# Nanobody substitutions against a Micromonospora SMI1/KNR4 family protein

A tryptophan on a β-strand is the landmark of this site on an SMI1/KNR4 family protein from Micromonospora. Around it lie loops and helices that mix hydrophobic and charged side chains. The binder is a nanobody (VHH).

Target sequence: MAASSVPLTTVLPVTDDRRALPPALSEAHEVGFDYRDGAGVDFEPYPDFLDAGETAEWWRAWTGNAELDGSEFRVFGQDGTGGLAAFWLVRDGEPIERQPVVFLGSEGEMGVVAQNLWAYLWLLADGFGPWEATAYPDHEHEPRMDGRLTEIAERWAPSQRRSASEVIAAAREEFPGFEELIDSMCR

Starting nanobody: QVQLQESGGGLVQAGGSLRLSCAASGSISSFAAVGWYRQAPGKLRELVAAILKSGNLIYADSVKGRFTISRDNAKNTVYLQMNSLKAEDTAVYYCNALAYTSESNGKYWGQGTQVTVSS

Predicted structure:
């Protein structure tokens, strides 16, 4: 992880491929997610983004396409079956916090679950993880709000409060071609 | 709205070459994907090649090593160089773009250009 002053600038190469999560996301990840024997949120957050090599290996396996490298994704966690959640770097020139959040499931479930980090924080506060948001509304999920996640969303995204259903709907409306794009990559 | 205009189709002998062009309105570098599909009579439309916004290239297995997709961002044009053409490459070729810009959101198609490969 970059950002150390002397040892990083004098002895290690500086890289633009930052692995540090945005601070707000790191805070949410430290709260953790309560699986509740399958009734809750099944999500294992990472402390850092996957590196470029790990991302490429995952994306090639997921798509069956050896020519891809997955550089459009910054992966930050997984569900219990190995489906991955990531920022999708689709908005040219925008910081990572403004990029949409996607889920790419191990059984082919996929979707854009939030329009940006701020919407994603409110999704989490409403008791939806990436898989639960992708499966909404076809799988019944009884979300349980977490006061610690709500407090984090209120501090980082106070003007963006929305229900999970509003977050999911807006993301799907903005990116209606996501599944078609992903399918076109698969072999 | 994105407008796509194909050109370069025609009749060619097997083993020959053609270059298709697709001129786009707006900046192609901002598209999530741009590329080519084809449809032969009685067949489903299939992906031929695409360029992703990341720069990654996608080719159908049936054309890999024979076709090359490229783009010229200054001209907002995407090209498909088709070499070693076979009779089974006969199809209508469509330019396609997937755009998520402030002005355009969705999937767009050209009108198509016929490629016919004689044996």
């Amino acid at each position: 992880m970059a950002a150390s002053s002397v040892p990083l600038t004098t002895v290690l190469p500086v890289t633009d491929d930052r692995r540090a999560l945005p601070p707000a996301l790191s805070e949410a990840h430290e709260v953790g997610f309560d699986y509740r024997d399958g009734a809750g949120v099944d999500f294992e957050p990472y402390p850092d983004f996957l590196d470029a090599g790990e991302t490429a290996e995952w994306w090639r396996a997921w798509t069956g396409n050896a020519e891809l490298d997955g550089s459009e994704f910054r992966v930050f966690g997984q569900d219990g079956t190995g489906g991955l959640a990531a920022f999708w770097l689709v908005r040219d020139g925008e910081p990572i916090e403004r990029q949409p959040v996607v889920f790419l499931g191990s059984e082919g479930e996929m979707g854009v679950v939030a329009q940006n980090l701020w919407a994603y924080l409110w999704l989490l506060a409403d008791g939806f993880g990436p898989w639960e948001a992708t499966a909404y509304p076809d799988h019944e999920h009884e979300p349980r709000m977490d006061g610690r996640l709500t407090e984090i969303a209120e501090r980082w995204a106070p003007s963006q409060r929305r229900s999970a259903s509003e977050v999911i709907a807006a993301a799907r409306e903005e990116f209606p071609g996501f599944e078609e794009l992903i399918d076109s990559m698969c072999r | 709205q994105v407008q796509l205009q194909e050109s370069g189709g025609g009749l060619v002998q097997a083993g020959g070459s053609l270059r298709l062009s697709c001129a786009a309105s707006g900046s192609i570098s901002s598209f999530a994907a741009v590329g080519w599909y084809r449809q032969a009579p009685g067949k489903l439309r299939e992906l031929v090649a695409a360029i992703l916004k990341s720069g990654n290239l996608i080719y159908a297995d049936s054309v890999k090593g024979r076709f090359t997709i490229s783009r010229d961002n200054a001209k907002n044009t995407v090209y498909l160089q088709m070499n070693s053409l076979k009779a089974e490459d006969t199809a209508v070729y469509y330019c396609n773009a997937l755009a998520y810009t402030s002005e355009s959101n969705g999937k767009y198609w050209g009108q198509g250009t016929q490629v016919t490969v004689s044996s």

All structures here are predicted, and each effect comes from comparing modeled interfaces, not from measurement. Numbering runs sequentially along each chain, with no antibody scheme. Each mutant carries one nanobody substitution and is compared with the parent, meaning the best design up to that point.

## Y to H at position 100

Nanobody Y100, in CDR3, rests against target W88, V90 and F175 and hydrogen-bonds to the backbone of G177. What is modeled here is histidine in its place, and it appears to impair binding severely. The mutant has no reliable placement on the target. A smaller, more polar ring probably covers this hydrophobic patch poorly.

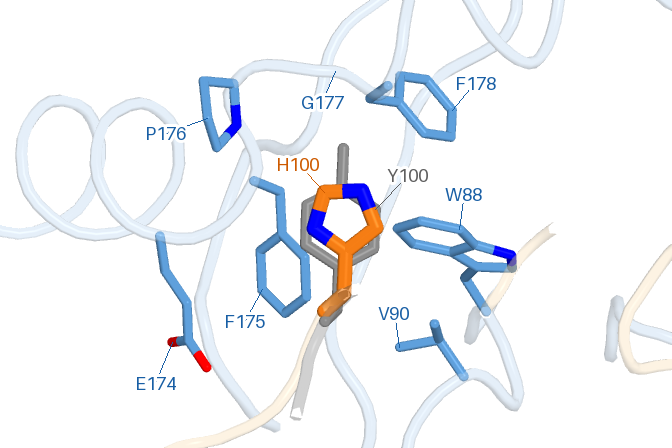
Y to H at position 100, overlaid on the parent's pose, with the old side chain gray, the new one orange and target residues, including W88, V90 and F175, blue. The close-ups each come from a single predicted structure, whose polar contacts are dashed; the discussion ignores those that don't recur across predictions.

## Y to R at position 100

Arginine replaces the same tyrosine beside target W88 and F175. The thing to know about this substitution is that it greatly weakens the predicted interaction. No convincing complex emerges. Arginine has the reach, but its charged tip likely suits these nonpolar neighbors badly.

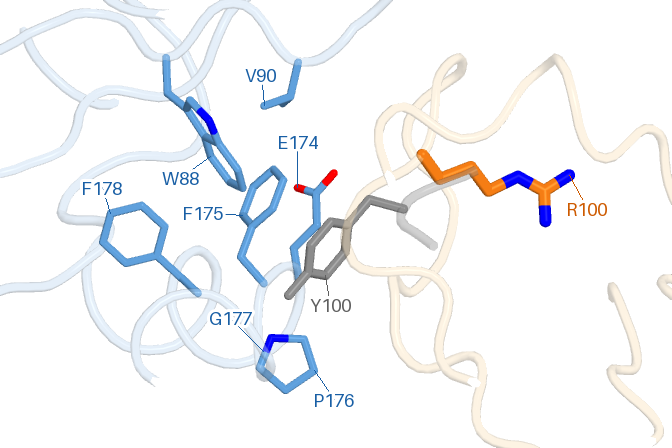
Y to R at position 100, near target W88, V90 and F175.

## I to E at position 58

Nanobody I58, in CDR2, lies against target M185. With glutamate here, the mutant is predicted to underperform the parent by a wide margin. Its binding mode is uncertain. A negative charge near target E67 may be the trouble, although positive R187 is also close.

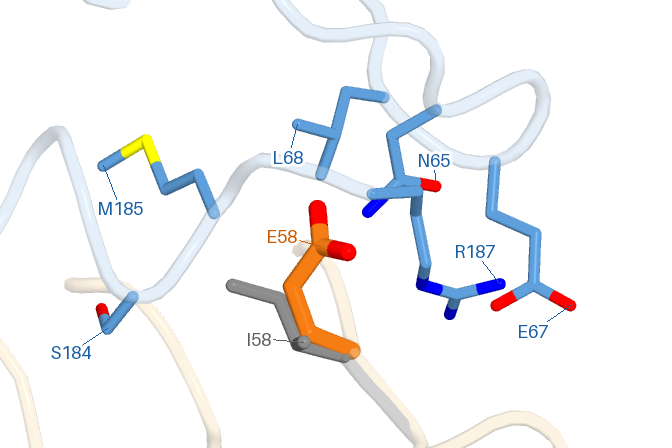
I to E at position 58, overlaid on the parent's pose near target E67, M185 and R187.

## L to G at position 52

Nanobody L52, also in CDR2, leans on target M185, and glycine removes its side chain. Mutant versus parent: the mutant is expected to bind much more weakly. The model cannot place it with confidence, plausibly because the methionine loses a hydrophobic partner and the loop gains flexibility.

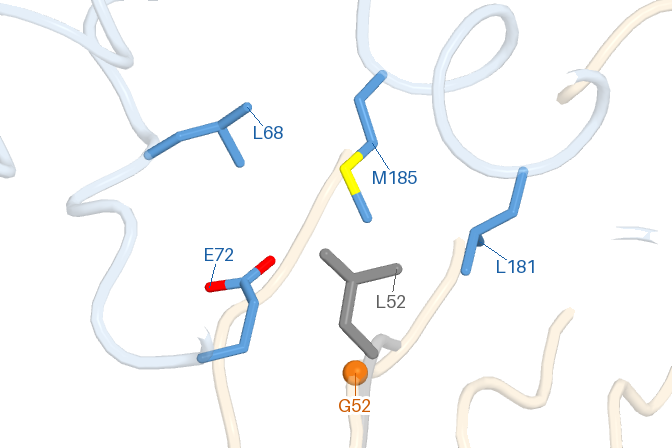
L to G at position 52, near target L68, L181 and M185.

## A to G at position 33

Nanobody A33, in CDR1, only grazes target L181. Modeled with glycine here, the nanobody appears to bind far less well. No dependable arrangement is found. So faint a contact hardly explains the loss; the methyl group may also help hold the nanobody's local shape.

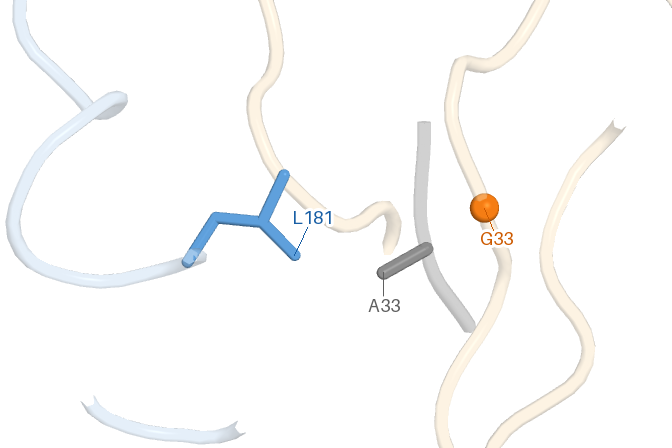
A to G at position 33, beside target L181.

## Y to K at position 100

Lysine takes over from the tyrosine that covers target W88, V90 and F175. This substitution sharply weakens the predicted interaction. The docking is unresolved. A flexible, charged chain is probably a poor stand-in for a flat ring.

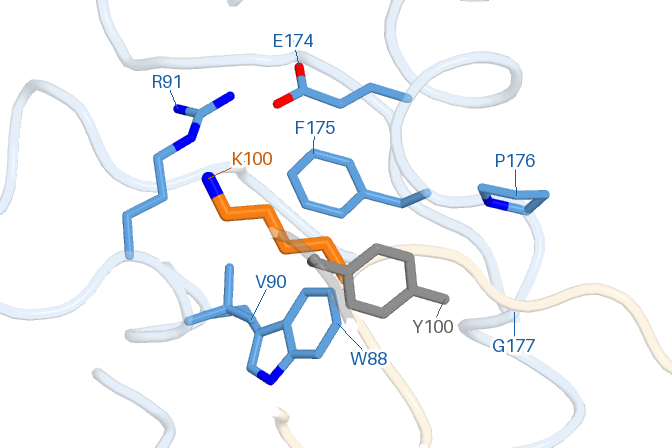
Y to K at position 100, overlaid on the parent's pose near target W88, V90 and F175.

## Y to E at position 100

Glutamate brings a negative charge to the tyrosine's place by target W88 and the G177 backbone. Against the parent, this mutant falls far behind in the prediction. It too lacks a trustworthy pose. With both charges faring badly, the lost ring seems to matter more than the sign.

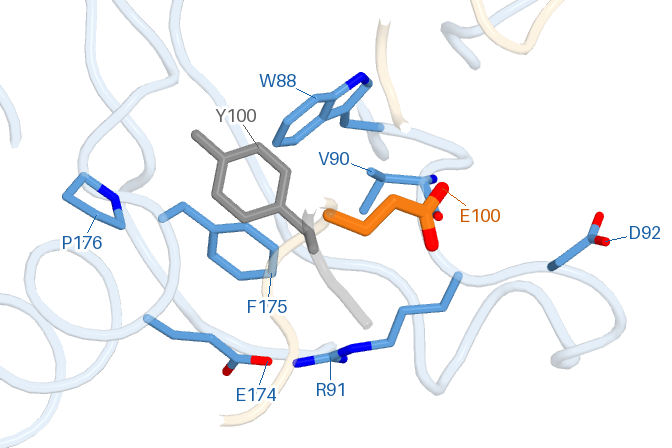
Y to E at position 100, overlaid on the parent's pose near target W88, V90 and F175.

## Y to W at position 100

Tryptophan offers a larger aromatic side chain where tyrosine meets target W88, V90 and F175. Of mutant and parent, the mutant is predicted to bind far more weakly. The model settles on no clear complex. Aromatic character alone is apparently not enough: the site may need tyrosine's particular shape, its hydroxyl, or both.

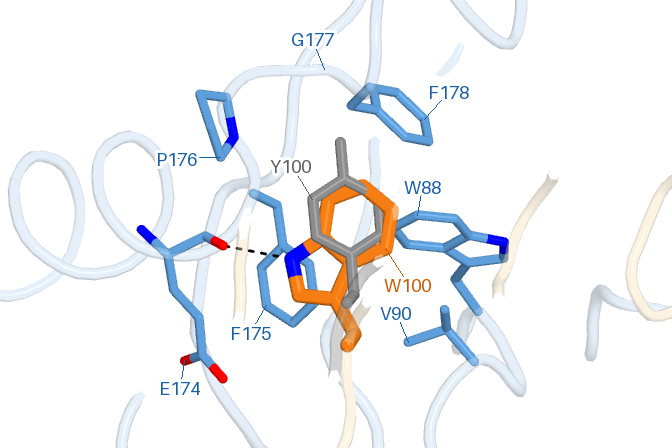
Y to W at position 100, near target W88, F175 and G177.

## A to G at position 32

Nanobody A32, in CDR1, brushes target V90 and L181. The modeled change is to glycine, and it appears to impair binding, though less drastically than at position 33. The pose is again doubtful. The slight contacts explain little, and a looser CDR1 may be responsible.

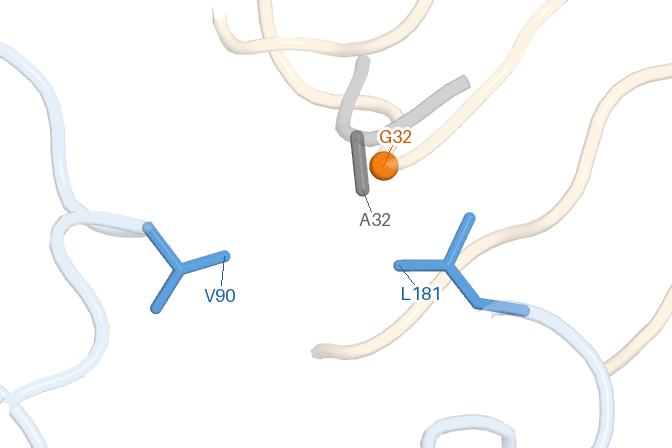
A to G at position 32, near target V90 and L181.

## I to N at position 58

Asparagine replaces the isoleucine that touches target M185. This substitution strengthens the predicted interaction, and the mutant becomes the parent.

Nanobody N58 hydrogen-bonds to target N65, R187 and the backbone of S184. Elsewhere, nanobody K53 loses its hydrogen bond to the target V90 backbone, and nanobody N56 its contact with target L68. A short, neutral amide can both donate and accept hydrogen bonds, which likely suits this polar corner better than isoleucine or the longer, charged glutamate.

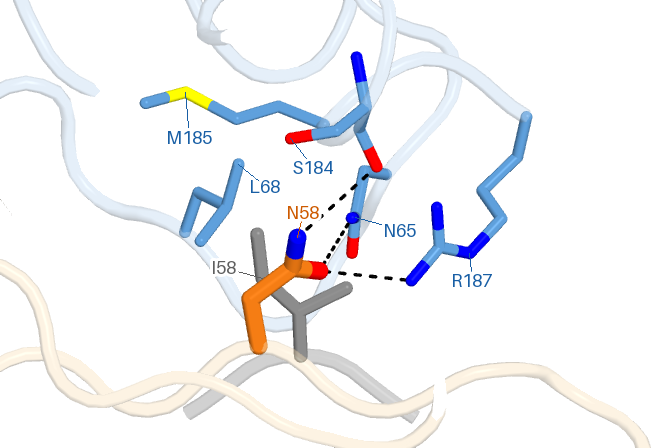
I to N at position 58, among target N65, S184, M185 and R187.

## N to F at position 56

In the new parent, CDR2 residue N56 hydrogen-bonds to target D69. With phenylalanine, the mutant is predicted to underperform the parent badly. It finds no credible position. The ring cannot replace that hydrogen bond and may be too bulky beside this acidic loop.

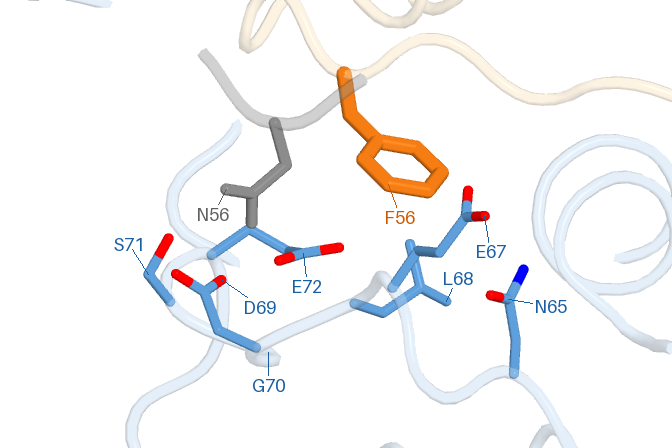
N to F at position 56, beside target E67, L68 and D69.

## L to N at position 57

Nanobody L57, in CDR2, makes only glancing contact with target E67 and L68. Set the asparagine mutant against the parent, and its predicted binding is much weaker. Its orientation is uncertain. The contacts do not account for this; leucine may instead support the shape of CDR2.

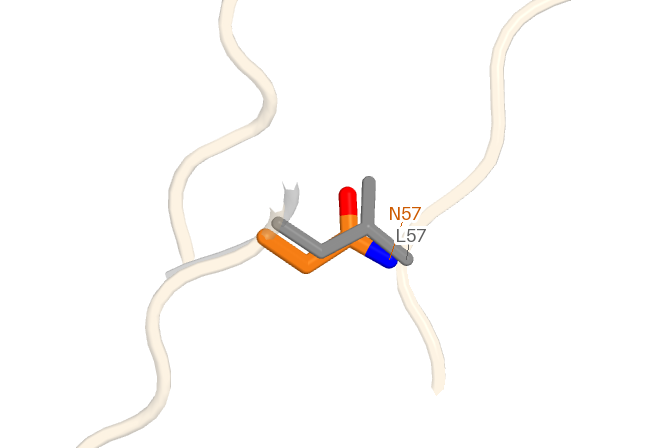
L to N at position 57, overlaid on the parent's pose, with no target residue close enough to be drawn.

## K to V at position 107

Nanobody K107, in CDR3, lies along target E180 and forms a salt bridge with it. What is modeled here is valine, and it appears to enhance binding greatly. This mutant becomes the parent.

Nanobody V107 sits against target P176. Nanobody Y100 moves its hydrogen bond from the target G177 backbone to that of P176 and gives up a contact with target E174. Nanobody A33 now presses on target L181, and nanobody N56 regains target L68. An exposed salt bridge often contributes little, so a compact hydrophobic contact and the accompanying adjustments plausibly outweigh it.

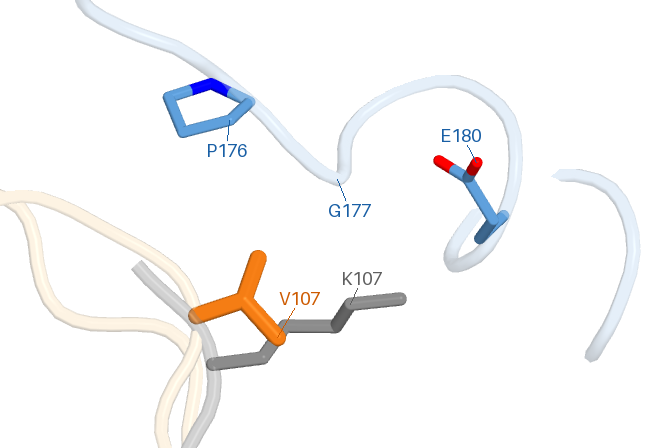
K to V at position 107, near target P176, G177 and E180.

## K to H at position 53

Nanobody K53, in CDR2, now contacts target V90 and D92 and forms a salt bridge with the latter. Histidine here greatly weakens the predicted interaction. No well-defined complex results. Shorter and mostly neutral, histidine probably cannot maintain the pairing with the aspartate.

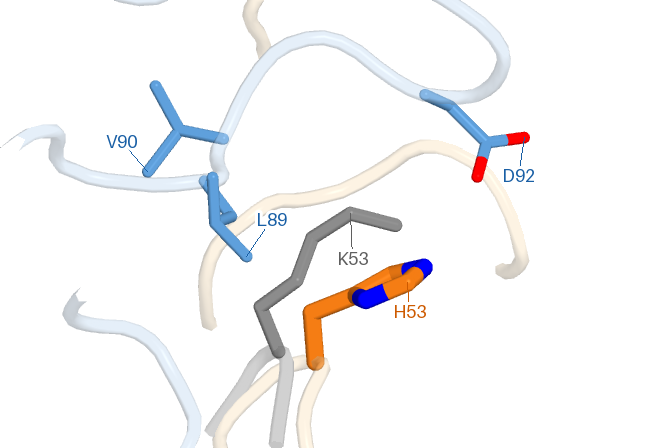
K to H at position 53, overlaid on the parent's pose near target L89, V90 and D92.

## L to E at position 52

Glutamate replaces the leucine that still rests on target M185. In the model, this mutant trails the parent by a long way. Its placement is unreliable. Like glycine, glutamate removes a hydrophobic partner for the methionine, and its charge may add repulsion from target E72.

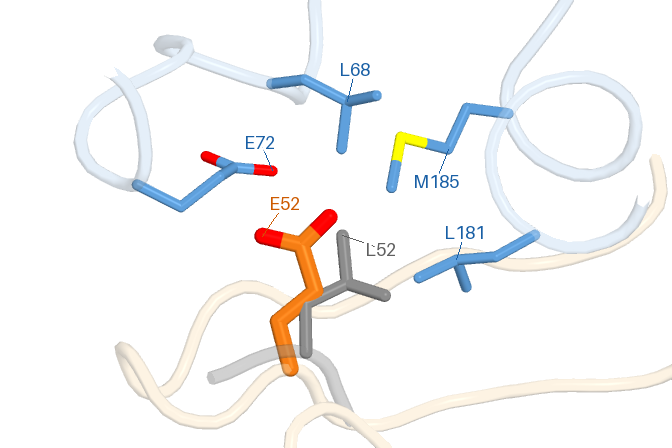
L to E at position 52, overlaid on the parent's pose near target E72, L181 and M185.

## A to V at position 33

Valine enlarges the alanine now in contact with target L181. Mutant versus parent: the mutant is expected to bind much more weakly.

Nanobody V33 still meets target L181, but nanobody N105 loses its hydrogen bond to the target E174 backbone. The extra bulk may nudge CDR3 out of place. Since glycine also fares poorly, alanine seems to be the size that fits.

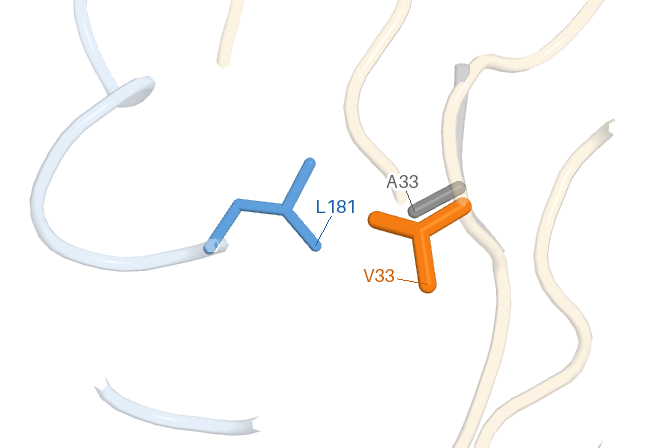
A to V at position 33, beside target L181.

## L to F at position 98

Nanobody L98, in CDR3, nestles against target G177 and L181. Phenylalanine is modeled in its place and appears to enhance binding, so this substitution is kept.

Nanobody F98 retains those contacts and also reaches target E180. Nanobody Y100 adds contact with target P176, while nanobody A33 loses target L181. The broader ring probably covers the start of this target helix more fully.

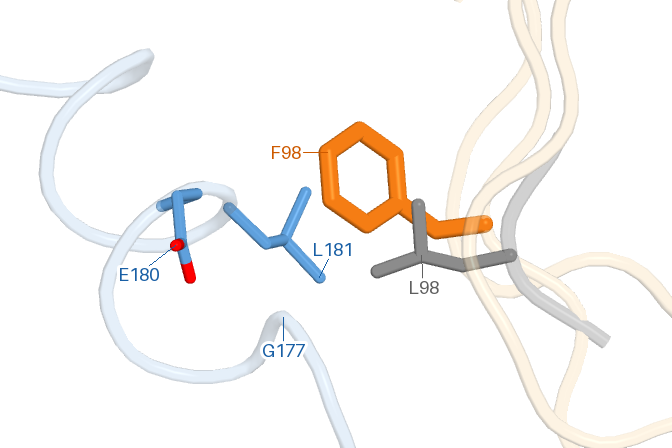
L to F at position 98, against target G177, E180 and L181.

## The resulting design

The best design combines I to N at position 58, K to V at position 107 and L to F at position 98. Its interface is modeled with confidence, and its predicted binding is far better than that of the starting nanobody.

Final nanobody: QVQLQESGGGLVQAGGSLRLSCAASGSISSFAAVGWYRQAPGKLRELVAAILKSGNLNYADSVKGRFTISRDNAKNTVYLQMNSLKAEDTAVYYCNAFAYTSESNGVYWGQGTQVTVSS

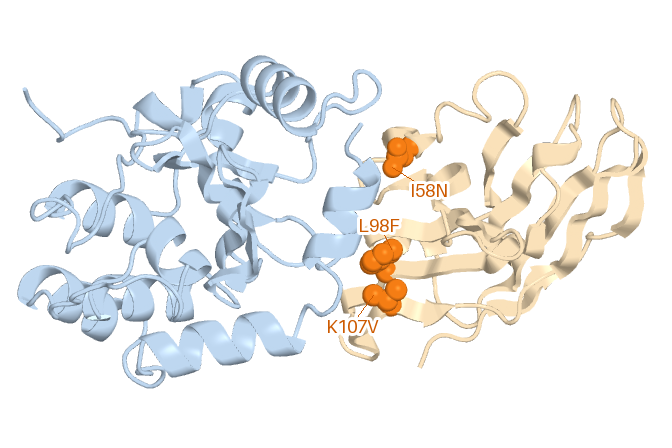
The whole final complex, with the target pale blue, the nanobody pale orange and the side chains that differ from the start as orange spheres.

## What this target wants from a binder

The predictions favor aromatic and hydrophobic side chains in CDR3: tyrosine at position 100 against target W88, V90, F175 and P176, phenylalanine at 98 over target G177, E180 and L181, and valine in preference to lysine at 107.

In CDR2 they favor leucine at 52 for target M185, lysine at 53 for target D92, and neutral amides at 56 and 58, for target D69 and for target N65, S184 and R187 respectively. Target R187 also forms a salt bridge with nanobody D61 and a hydrogen bond with the nanobody Y59 backbone, while nanobody N105 bonds to the target E174 backbone; these nanobody positions are untested.

The models argue against charged side chains or the other rings tried at 100, glutamate at 52 or 58, histidine at 53, phenylalanine at 56, and glycine at 32, 33 or 52. They also favor keeping nanobody A32, A33 and L57, where even a light contact does not leave the position free to change.